Designing a minibinder against a Nudix hydrolase domain-containing protein

The target is a Nudix hydrolase domain-containing protein, with this sequence: MRSNLRVAAYAVCVRDGQLLLARSPAPDGTPEWVLPGGGMEHGEDPYDTVRREVAEETGYRIEVTGLLGVDSLRRTLPRRFGRTVDHHAVRLVYEARVTGGELRHEVGGSTDLAAWQDLTDVPGLTRVALIDTALRLWRERPVTGRFPNPGTPPLPPQMNAE

The starting minibinder, which is the first incumbent, has this sequence: MTLKERIIYIIESIEFHLEEFREFKASGDGSPEIRLHFSEEIKELKKILKKTVKAYRKNKGGEN

In silico complex, binder last:
């Protein structure tokens, strides 16, 4: 089994109760909303990664105003012809503000639409899971920049007796 | 493995990858990175399928 490690950077831009999102087709062709951002290229600083990807996908220039968190995902994924990969992604989630440009969709790229979406509408969107993680980071702002994974041990039984 | 058997295997592999992707999405694991992985794998399988079908048709046409 092979392994890979990938670093990516994403932006949470909230303005007037709206979240900046892009849309991309899923492997089955279904349109899905995604957080603007993408993979870091070799030799690239993640700060520059997120600015490049947002400009490509939305037409906007941004100023990074904070680091909301670092999230990770590790999964064994199937590959062609019965092989597998141990896939590991580290995702930097920045908070950012739009400073220039005009909203437009990407031509010839991985996304096909960019839009401001009301935060109250986001639960109804067909969307990638990272959006929900990023919004939780944006709302709660944990000092460690993360939330406990599902495998965190439960509290001791004496706590439950209280 | 015959060309016909290879075609069936490739089709089943594409269906398997689509099903696996849907399972990841349904469990909340539909990250952009996982989406890209499945998109690339399915794209390559479809390319191989086209080549294999073309080869099968050439053989079948010659065997008719």
């Amino acid at each position: 089994m092979r392994s890979n490690l990938r670093v990516a950077a994403y932006a949470v831009c909230v303005r007037d109760g709206q979240l900046l999102l892009a849309r991309s087709p899923a492997p089955d062709g279904t349109p899905e909303w995604v957080l603007p951002g993408g993979g870091m290229e070799h030799g690239e600083d993640p700060y520059d990664t997120v600015r490049r990807e947002v400009a490509e996908e939305t037409g906007y220039r941004i100023e990074v105003t904070g680091l909301l968190g670092v999230d990770s995902l590790r999964r064994t994924l199937p590959r062609r012809f019965g092989r597998t990969v141990d896939h590991h992604a580290v995702r930097l989630v920045y908070e950012a503000r739009v400073t220039g440009g005009e909203l437009r969709h990407e031509v010839g790229g991985s996304t096909d639409l960019a839009a401001w979406q009301d935060l109250t509408d986001v639960p109804g969107l067909t969307r990638v899971a990272l959006i929900d993680t990023a919004l939780r980071l944006w709302r709660e702002r944990p000092v460690t920049g993360r939330f406990p994974n599902p495998g965190t041990p439960p509290l001791p039984p004496q706590m439950n007796a209280e | 493995m015959t060309l016909k058997e290879r075609i069936i295997y490739i089709i089943e592999s594409i269906e398997f990858h689509l099903e696996e992707f849907r399972e990841f999405k349904a469990s909340g694991d539909g990250s952009p990175e996982i989406r890209l992985h499945f998109s690339e794998e399915i794209k390559e399988l479809k390319k191989i399928l086209k080549k294999t079908v073309k080869a099968y048709r050439k053989n079948k046409g010659g065997e008719n």

Every structure and effect described here is the output of a prediction model, not a measurement, and real binding may differ.

The first design makes one substitution, Tyr9Glu. Its predicted affinity is essentially unchanged, so the incumbent stays. Tyr9 lies in the binder's first helix and packs on target Phe81; Glu9 keeps only a slight contact there. The lost aromatic contact apparently contributes little to the prediction.

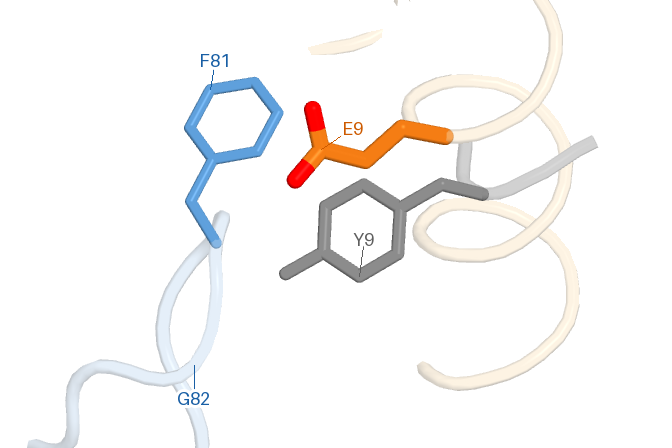
Binder Tyr9Glu near target Phe81 and Gly82, with the old side chain in gray, the new one in orange and the target's residues in blue. Here and below, any dashes link polar atoms that lie close in one sampled model; the text goes by what most predictions agree on, which may be fewer bonds.

The second design combines Tyr9Val, Asp29Gln, Ile34Gln and Ile48Lys. The modelled interface deteriorates greatly, and the incumbent is kept. In the incumbent, Asp29 forms a salt bridge with target Arg75, Ile34 packs on target Leu73, Arg75 and Leu77, and Ile48 packs on target Phe81. With the changes, the model finds no placement it trusts. Removing a charge and two greasy side chains together probably hurts, but the shares cannot be separated.

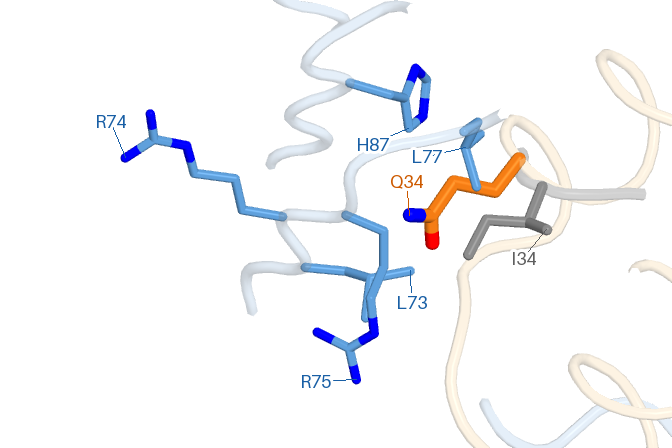
Binder Ile34Gln, laid onto the earlier design's pose, near target Leu73, Arg75, Leu77 and His87.

Glu41Asp, in the second helix, is the only substitution in the next design. It is a poorer predicted binder, and the incumbent remains. Glu41 forms salt bridges with target Arg79 and Arg80 and hydrogen-bonds to the backbone of Arg80. Asp41 carries the same charge, yet the complex is no longer placed with confidence. Because Asp is one carbon shorter, it may not reach both arginines as well.

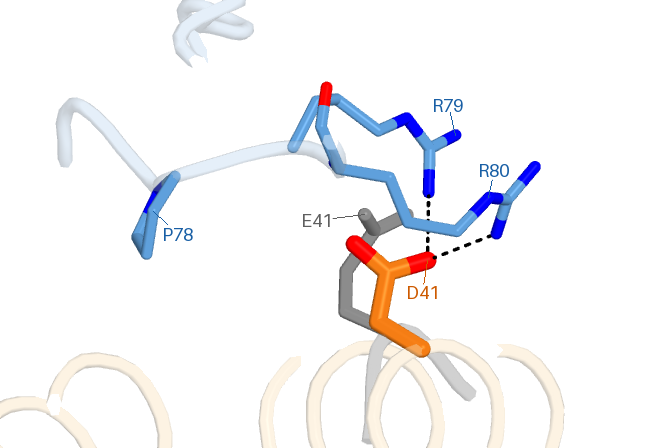
Binder Glu41Asp near target Pro78, Arg79 and Arg80.

Another design brings together Glu33Phe, Phe38Met and Ile48Gln, all in the second helix. Predicted affinity falls sharply, leaving the incumbent in place. Glu33 hydrogen-bonds to target Tyr10 and forms a salt bridge with target Arg91, Phe38 packs on target Pro27 and Pro78, and Ile48 packs on target Phe81. No dependable pose remains to show what replaces these contacts. Phe33 cannot form the salt bridge, a plausible part of the loss.

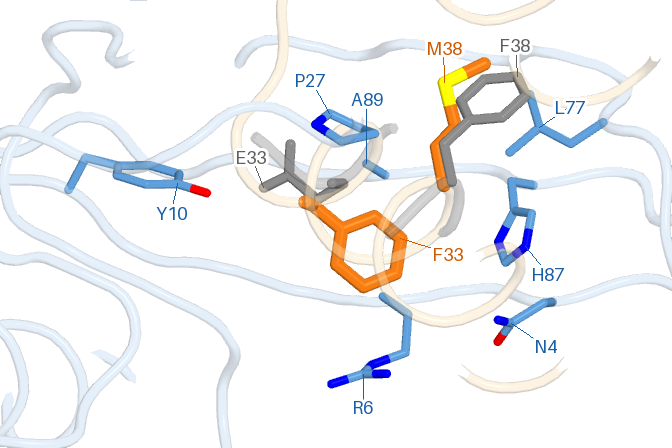
Binder Glu33Phe and Phe38Met near target Tyr10, Pro27, His87 and Ala89.

The following design carries Phe24Trp, Glu33Tyr, Ile34Leu and Glu44Ser. It is a far poorer predicted binder than the incumbent, which is retained. Phe24, in the first helix, packs on target Arg75 and Leu77, while Glu44, in the second, packs on target Arg80. Ile34 lies against target Leu73, Arg75 and Leu77, and Glu33 pairs with target Arg91. The model loses confidence in the whole arrangement. Two acidic side chains disappear beside target arginines, which may matter, though the four effects are not isolated.

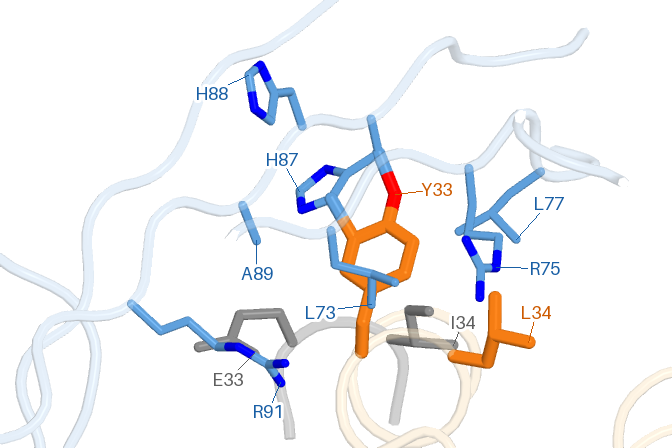
Binder Glu33Tyr and Ile34Leu near target Leu73, Leu77, Ala89 and Arg91.

His17Phe, in the first helix, is tested alone. The modelled interface improves, and this design becomes the incumbent. His17 packs on target Pro78; Phe17 keeps that contact and extends to target Arg79 and Arg80. Elsewhere, Phe24 loses its packing on target Arg75. The larger aromatic side chain probably helps by covering more of the target's surface.

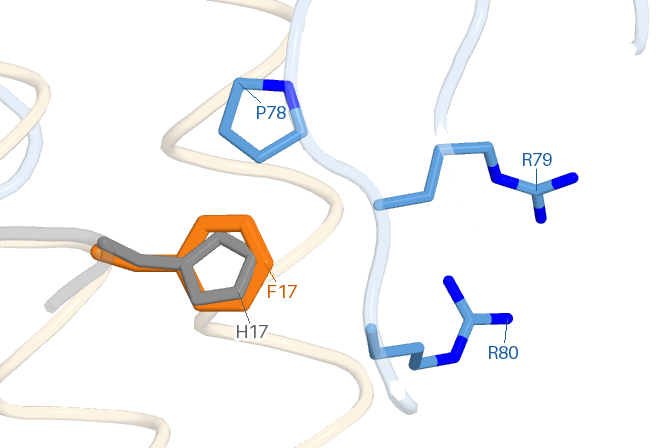
Binder His17Phe near target Pro78, Arg79 and Arg80.

On this new background, the next design has Glu33Asp, Ile34Val, Arg35Leu and Ser39Asn, all in the second helix. Its predicted affinity is about level with the incumbent's, so nothing is carried forward. Asp33 loses the hydrogen bond to target Tyr10 but forms salt bridges with target Arg6 and Arg91. Val34 swaps packing on target Leu73 and Arg75 for packing on Leu77. Leu35 gives up Arg35's salt bridge with target Glu32 and its hydrogen bonds around target Ser24 and Pro25, packing instead on Ala26. Asn39 gains a hydrogen bond to the backbone of target Pro25. These gains and losses seem to offset one another.

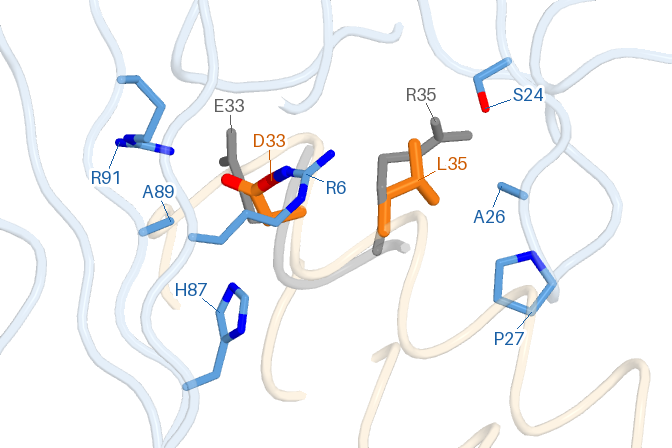
Binder Glu33Asp and Arg35Leu near target Arg6, Ser24, Ala26 and Arg91.

The next set is Arg6Lys, Asp29Glu, Gly30Asn and Ser39Lys. The design is a better predicted binder and replaces the incumbent. Position 6, in the first helix, has no steady target contact before or after. In the loop between the helices, Glu29 keeps the salt bridge with target Arg75 and also packs on it, while Asn30 hydrogen-bonds to target Glu32 and its backbone pairs with that of target Ala129. In the second helix, Lys39 hydrogen-bonds to the backbone of target Pro25. The added polar contacts offer a likely explanation, although no single substitution can claim the gain.

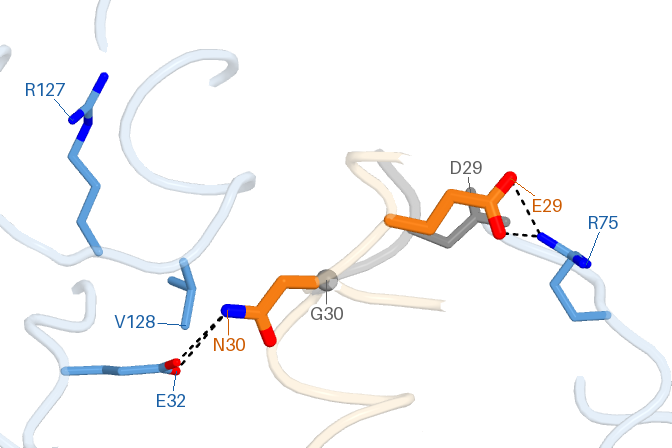
Binder Asp29Glu and Gly30Asn near target Glu32, Arg75, Arg127 and Val128.

Leu18Ala, Arg22Leu and Arg35Met come next. Predicted affinity is much lower, and the incumbent stands. In the first helix, Leu18 packs on target Asp28, a contact Ala18 does not hold; Leu22 packs there instead. In the second, Met35 trades the polar contacts of Arg35 for packing on target Ala26, Pro27 and Glu32. The smaller side chain at position 18 may contribute, but the contacts alone do not account for so large a drop.

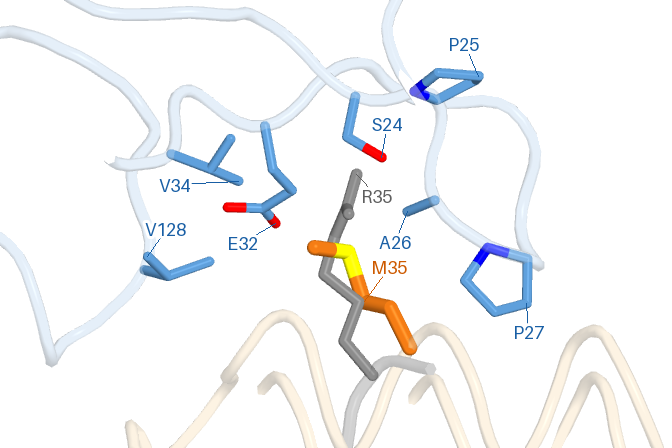
Binder Arg35Met near target Ser24, Ala26, Pro27 and Glu32.

A further design joins Phe24Ala, Glu29Phe and Glu44Gln. The modelled interface deteriorates, and the incumbent is unchanged. Ala24 loses the packing on target Leu77 and only grazes Arg75. Phe29 packs on target Leu73 and Arg75 but cannot keep the salt bridge with Arg75. Gln44 still packs on target Arg80, without the negative charge. Elsewhere, binder Lys25 loses its salt bridge with target Asp28. Reduced charge pairing is a reasonable, unisolated explanation.

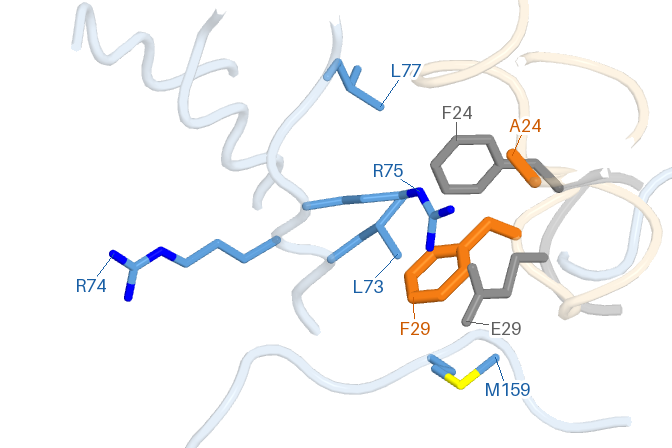
Binder Phe24Ala and Glu29Phe near target Leu73, Arg75 and Leu77.

Phe16Leu, Arg35Thr and Leu36Lys form the next combination. It is a poorer predicted binder, so the incumbent holds. Leu16, in the first helix, has no steady contact where Phe16 packs on target Pro78. Thr35 has only weak contacts in place of the hydrogen bonds and salt bridge of Arg35, and Lys36 loses a slight contact with target Arg6. Binder Lys25 also loses its salt bridge with target Glu32. The smaller side chains at 16 and 35 probably leave less contact, but their separate effects are unknown.

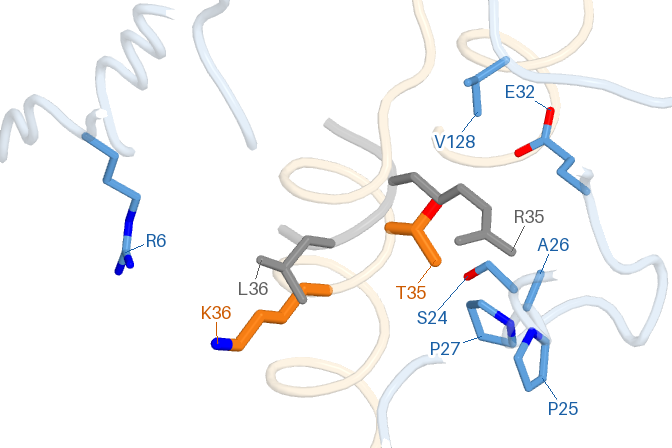
Binder Arg35Thr and Leu36Lys near target Arg6, Ser24, Pro27 and Glu32.

Four substitutions in the second helix follow: Arg35Glu, Leu36Lys, Lys51Glu and Arg57Lys. Predicted affinity decreases severely, and the incumbent remains. Arg35 forms a salt bridge with target Glu32, whereas Glu35 would bring a like charge to that neighborhood, a probable source of repulsion. Leu36 touches target Arg6 only lightly, and positions 51 and 57 have no steady target contact. The model offers no reliable pose for the changed complex.

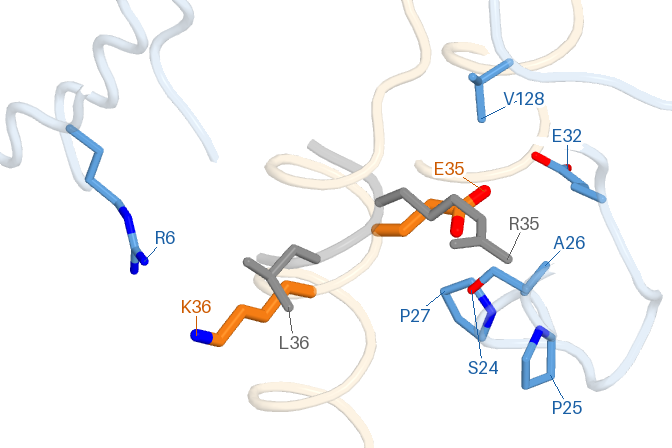
Binder Arg35Glu and Leu36Lys near target Arg6, Ser24, Pro25 and Glu32.

The next design contains Glu20Arg, Asn30Arg, Lys39Glu and Glu44Thr. It is a much poorer predicted binder, and the incumbent is retained. Arg30 forms a salt bridge with target Glu32 and keeps the backbone pairing with target Ala129; Arg20 still lightly touches Pro78. Glu39, however, packs on target Pro27 without Lys39's hydrogen bond to the Pro25 backbone, and Thr44 packs on target Arg80 without a charge. Binder Leu18, Lys25 and Phe38 also lose contacts with target Asp28, Glu32 and Pro27, respectively. Even together, these changes do not clearly explain the size of the decline.

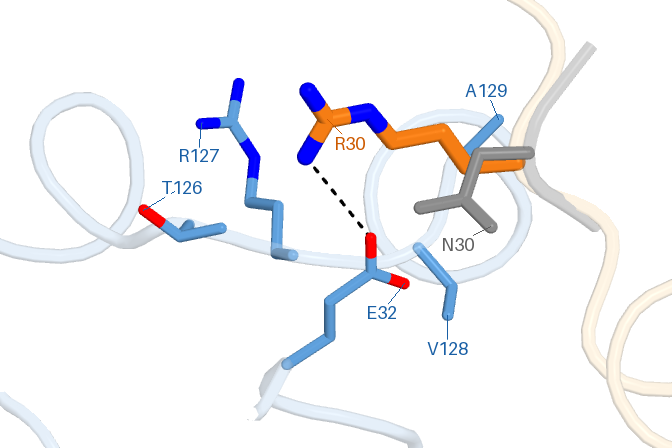
Binder Asn30Arg near target Glu32, Arg127, Val128 and Ala129.

Leu18Met, Phe38Asp and Leu45Ile are then combined. The modelled interface becomes far worse, and the incumbent persists. Phe38, in the second helix, packs on target Pro27 and Pro78; Leu18 meets target Asp28, and Leu45 meets target Arg80. Confidence in the pose is lost. A charged Asp is probably a poor replacement for Phe against two prolines, though the other substitutions may share the cost.

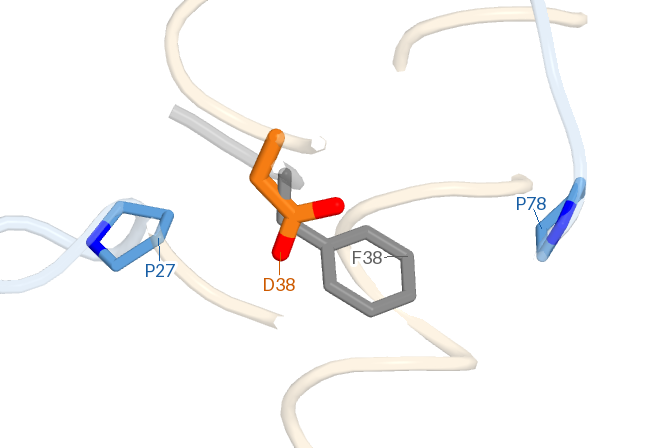
Binder Phe38Asp, laid onto the earlier design's pose, near target Pro27 and Pro78.

Another design includes Glu20Leu, Glu41Asp, Ile42Val and Leu45Gln. Its predicted affinity is far lower, so the incumbent is not replaced. Glu20 and Ile42 make only slight contacts, with target Pro78 and Pro27. Glu41 again holds target Arg79 and Arg80, and Leu45 packs on Arg80. The pose becomes uncertain. Asp41 is unfavorable when tested alone, so its shorter side chain may well contribute here, without explaining the whole effect.

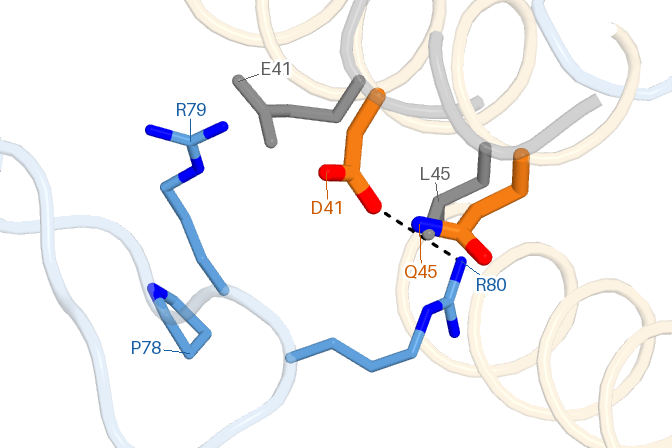
Binder Glu41Asp and Leu45Gln near target Pro78, Arg79 and Arg80.

Phe21Arg, Glu29Ser, Phe38Val and Ile42Met make up the next design. The modelled interface deteriorates heavily, and the incumbent stays. Phe21, in the first helix, packs on target Ala26, Pro27 and Asp28; Phe38 covers target Pro27 and Pro78; Glu29 pairs with target Arg75. No trustworthy arrangement survives. Losing two aromatic side chains and an acidic one is a likely burden, but the design does not divide it among them.

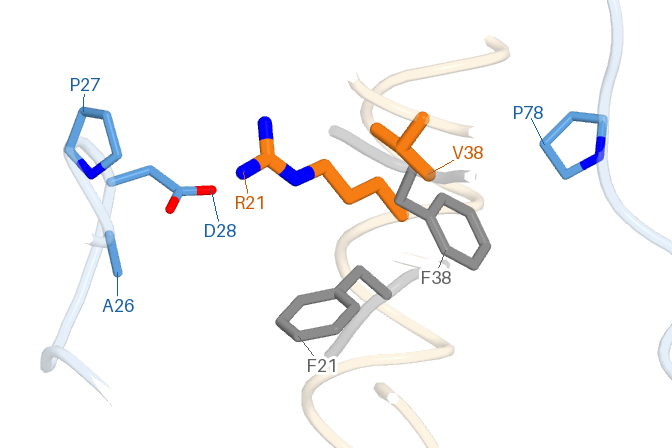
Binder Phe21Arg and Phe38Val near target Ala26, Pro27, Asp28 and Pro78.

Next come Phe21Met, Lys25Tyr, Ser31Trp and Glu41Gly. This is a far poorer predicted binder, and the incumbent continues. Lys25 forms salt bridges with target Asp28 and Glu32, which Tyr25 cannot do. Gly41 has no side chain with which to hold target Arg79 and Arg80. Ser31, in the loop, lightly touches target Leu73 and Arg91, where Trp31 is much bulkier. The predicted pose is unreliable, and the loss of charge pairs is a plausible cause.

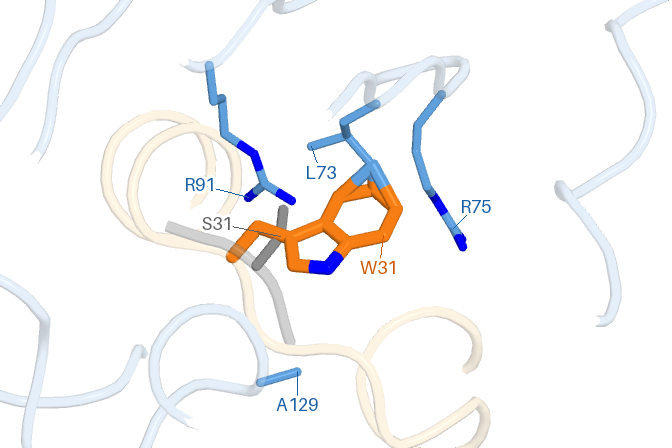
Binder Ser31Trp near target Leu73, Arg75, Arg91 and Ala129.

The next combination is Phe21Tyr, Ser27Ala and Arg35Val. Predicted affinity is higher, and the design becomes the incumbent. Tyr21 still packs on target Ala26 and Pro27 and adds a hydrogen bond to Glu32. Ala27, like Ser27, has no steady target contact. Val35 packs on target Pro27 in place of Arg35's polar contacts. Nearby, binder Ser31 hydrogen-bonds to target Arg91, Lys39 packs on Ala26, and Asn30 exchanges its hydrogen bond with Glu32 for one to the backbone of Arg127. Tyr21, which is both aromatic and polar, may help, but the gain belongs to the combination.

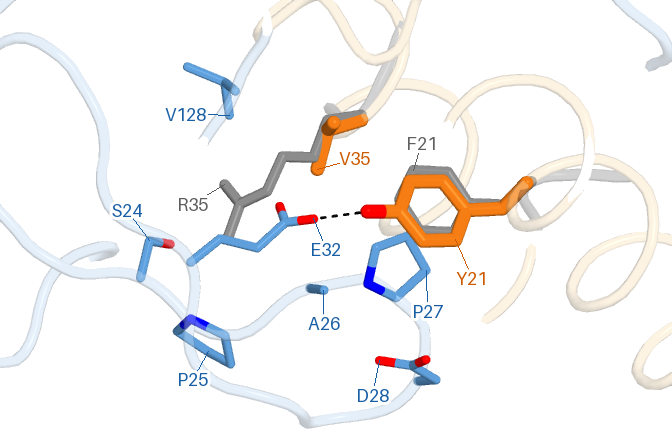
Binder Phe21Tyr and Arg35Val near target Ser24, Ala26, Pro27 and Glu32.

Leu18His, Glu33Gln, Glu41Tyr and Ile48Tyr are tried on that background. Predicted affinity drops drastically, and the incumbent is kept. Glu33 and Glu41 form salt bridges with target Arg91 and with target Arg79 and Arg80; Gln33 and Tyr41 are uncharged. Leu18 and Ile48 pack on target Asp28 and Phe81. The model cannot confidently place the altered complex, and the loss of two negative charges facing arginines probably matters.

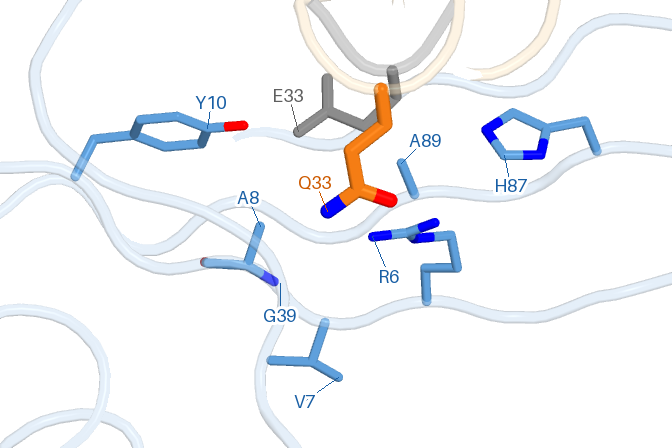
Binder Glu33Gln, laid onto the earlier design's pose, near target Tyr10, His87 and Ala89.

The best design overall carries Arg6Lys, His17Phe, Phe21Tyr, Ser27Ala, Asp29Glu, Gly30Asn, Arg35Val and Ser39Lys, and its predicted affinity is far higher than the starting design's: MTLKEKIIYIIESIEFFLEEYREFKAAGENSPEIVLHFKEEIKELKKILKKTVKAYRKNKGGEN

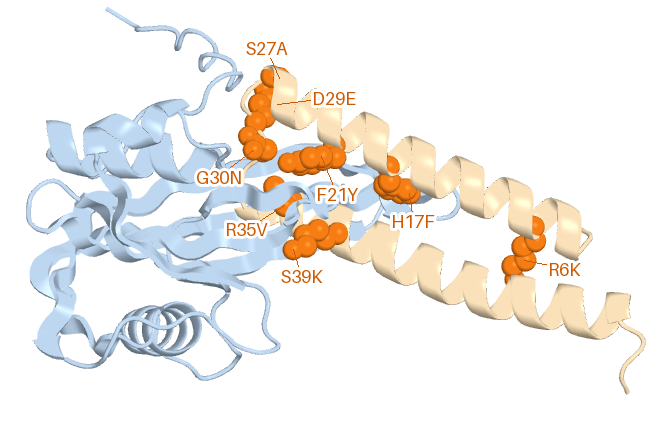
The whole final complex, with the target in pale blue, the binder in pale orange and the side chains that differ from the start as orange spheres.

For this target, the predictions favor a binder that pairs acidic side chains with the target's arginines and lays aromatic ones over its prolines. The clearest position is 41, where Glu meets target Arg79 and Arg80: even Asp alone is unfavorable, and designs with Gly or Tyr there also fare badly. Phe17 is the clearest gain, extending contact from Pro78 to both arginines.

Other lessons are less certain because the substitutions came together. An acidic side chain seems suited to position 33, near target Arg91, and to position 29, near Arg75; Asp is tolerated at 33, and Glu belongs to an improved design at 29. Aromatic side chains appear useful at 16, 21, 24 and 38, with Tyr21 adding a polar contact to target Glu32. Lys39 suits the backbone of target Pro25, and Asn30 suits the edge near Ala129 and Arg127. Position 35 is subtler: Val appears in an improved design and Leu in a neutral one, while designs with Met, Thr or Glu do worse, so its polar contacts are not essential.

The predictions advise against shortening or neutralizing Glu41, placing an acid at 35 near target Glu32, or putting a charge at 38 against the prolines. Position 9 is more forgiving, since Tyr9Glu alone changes little.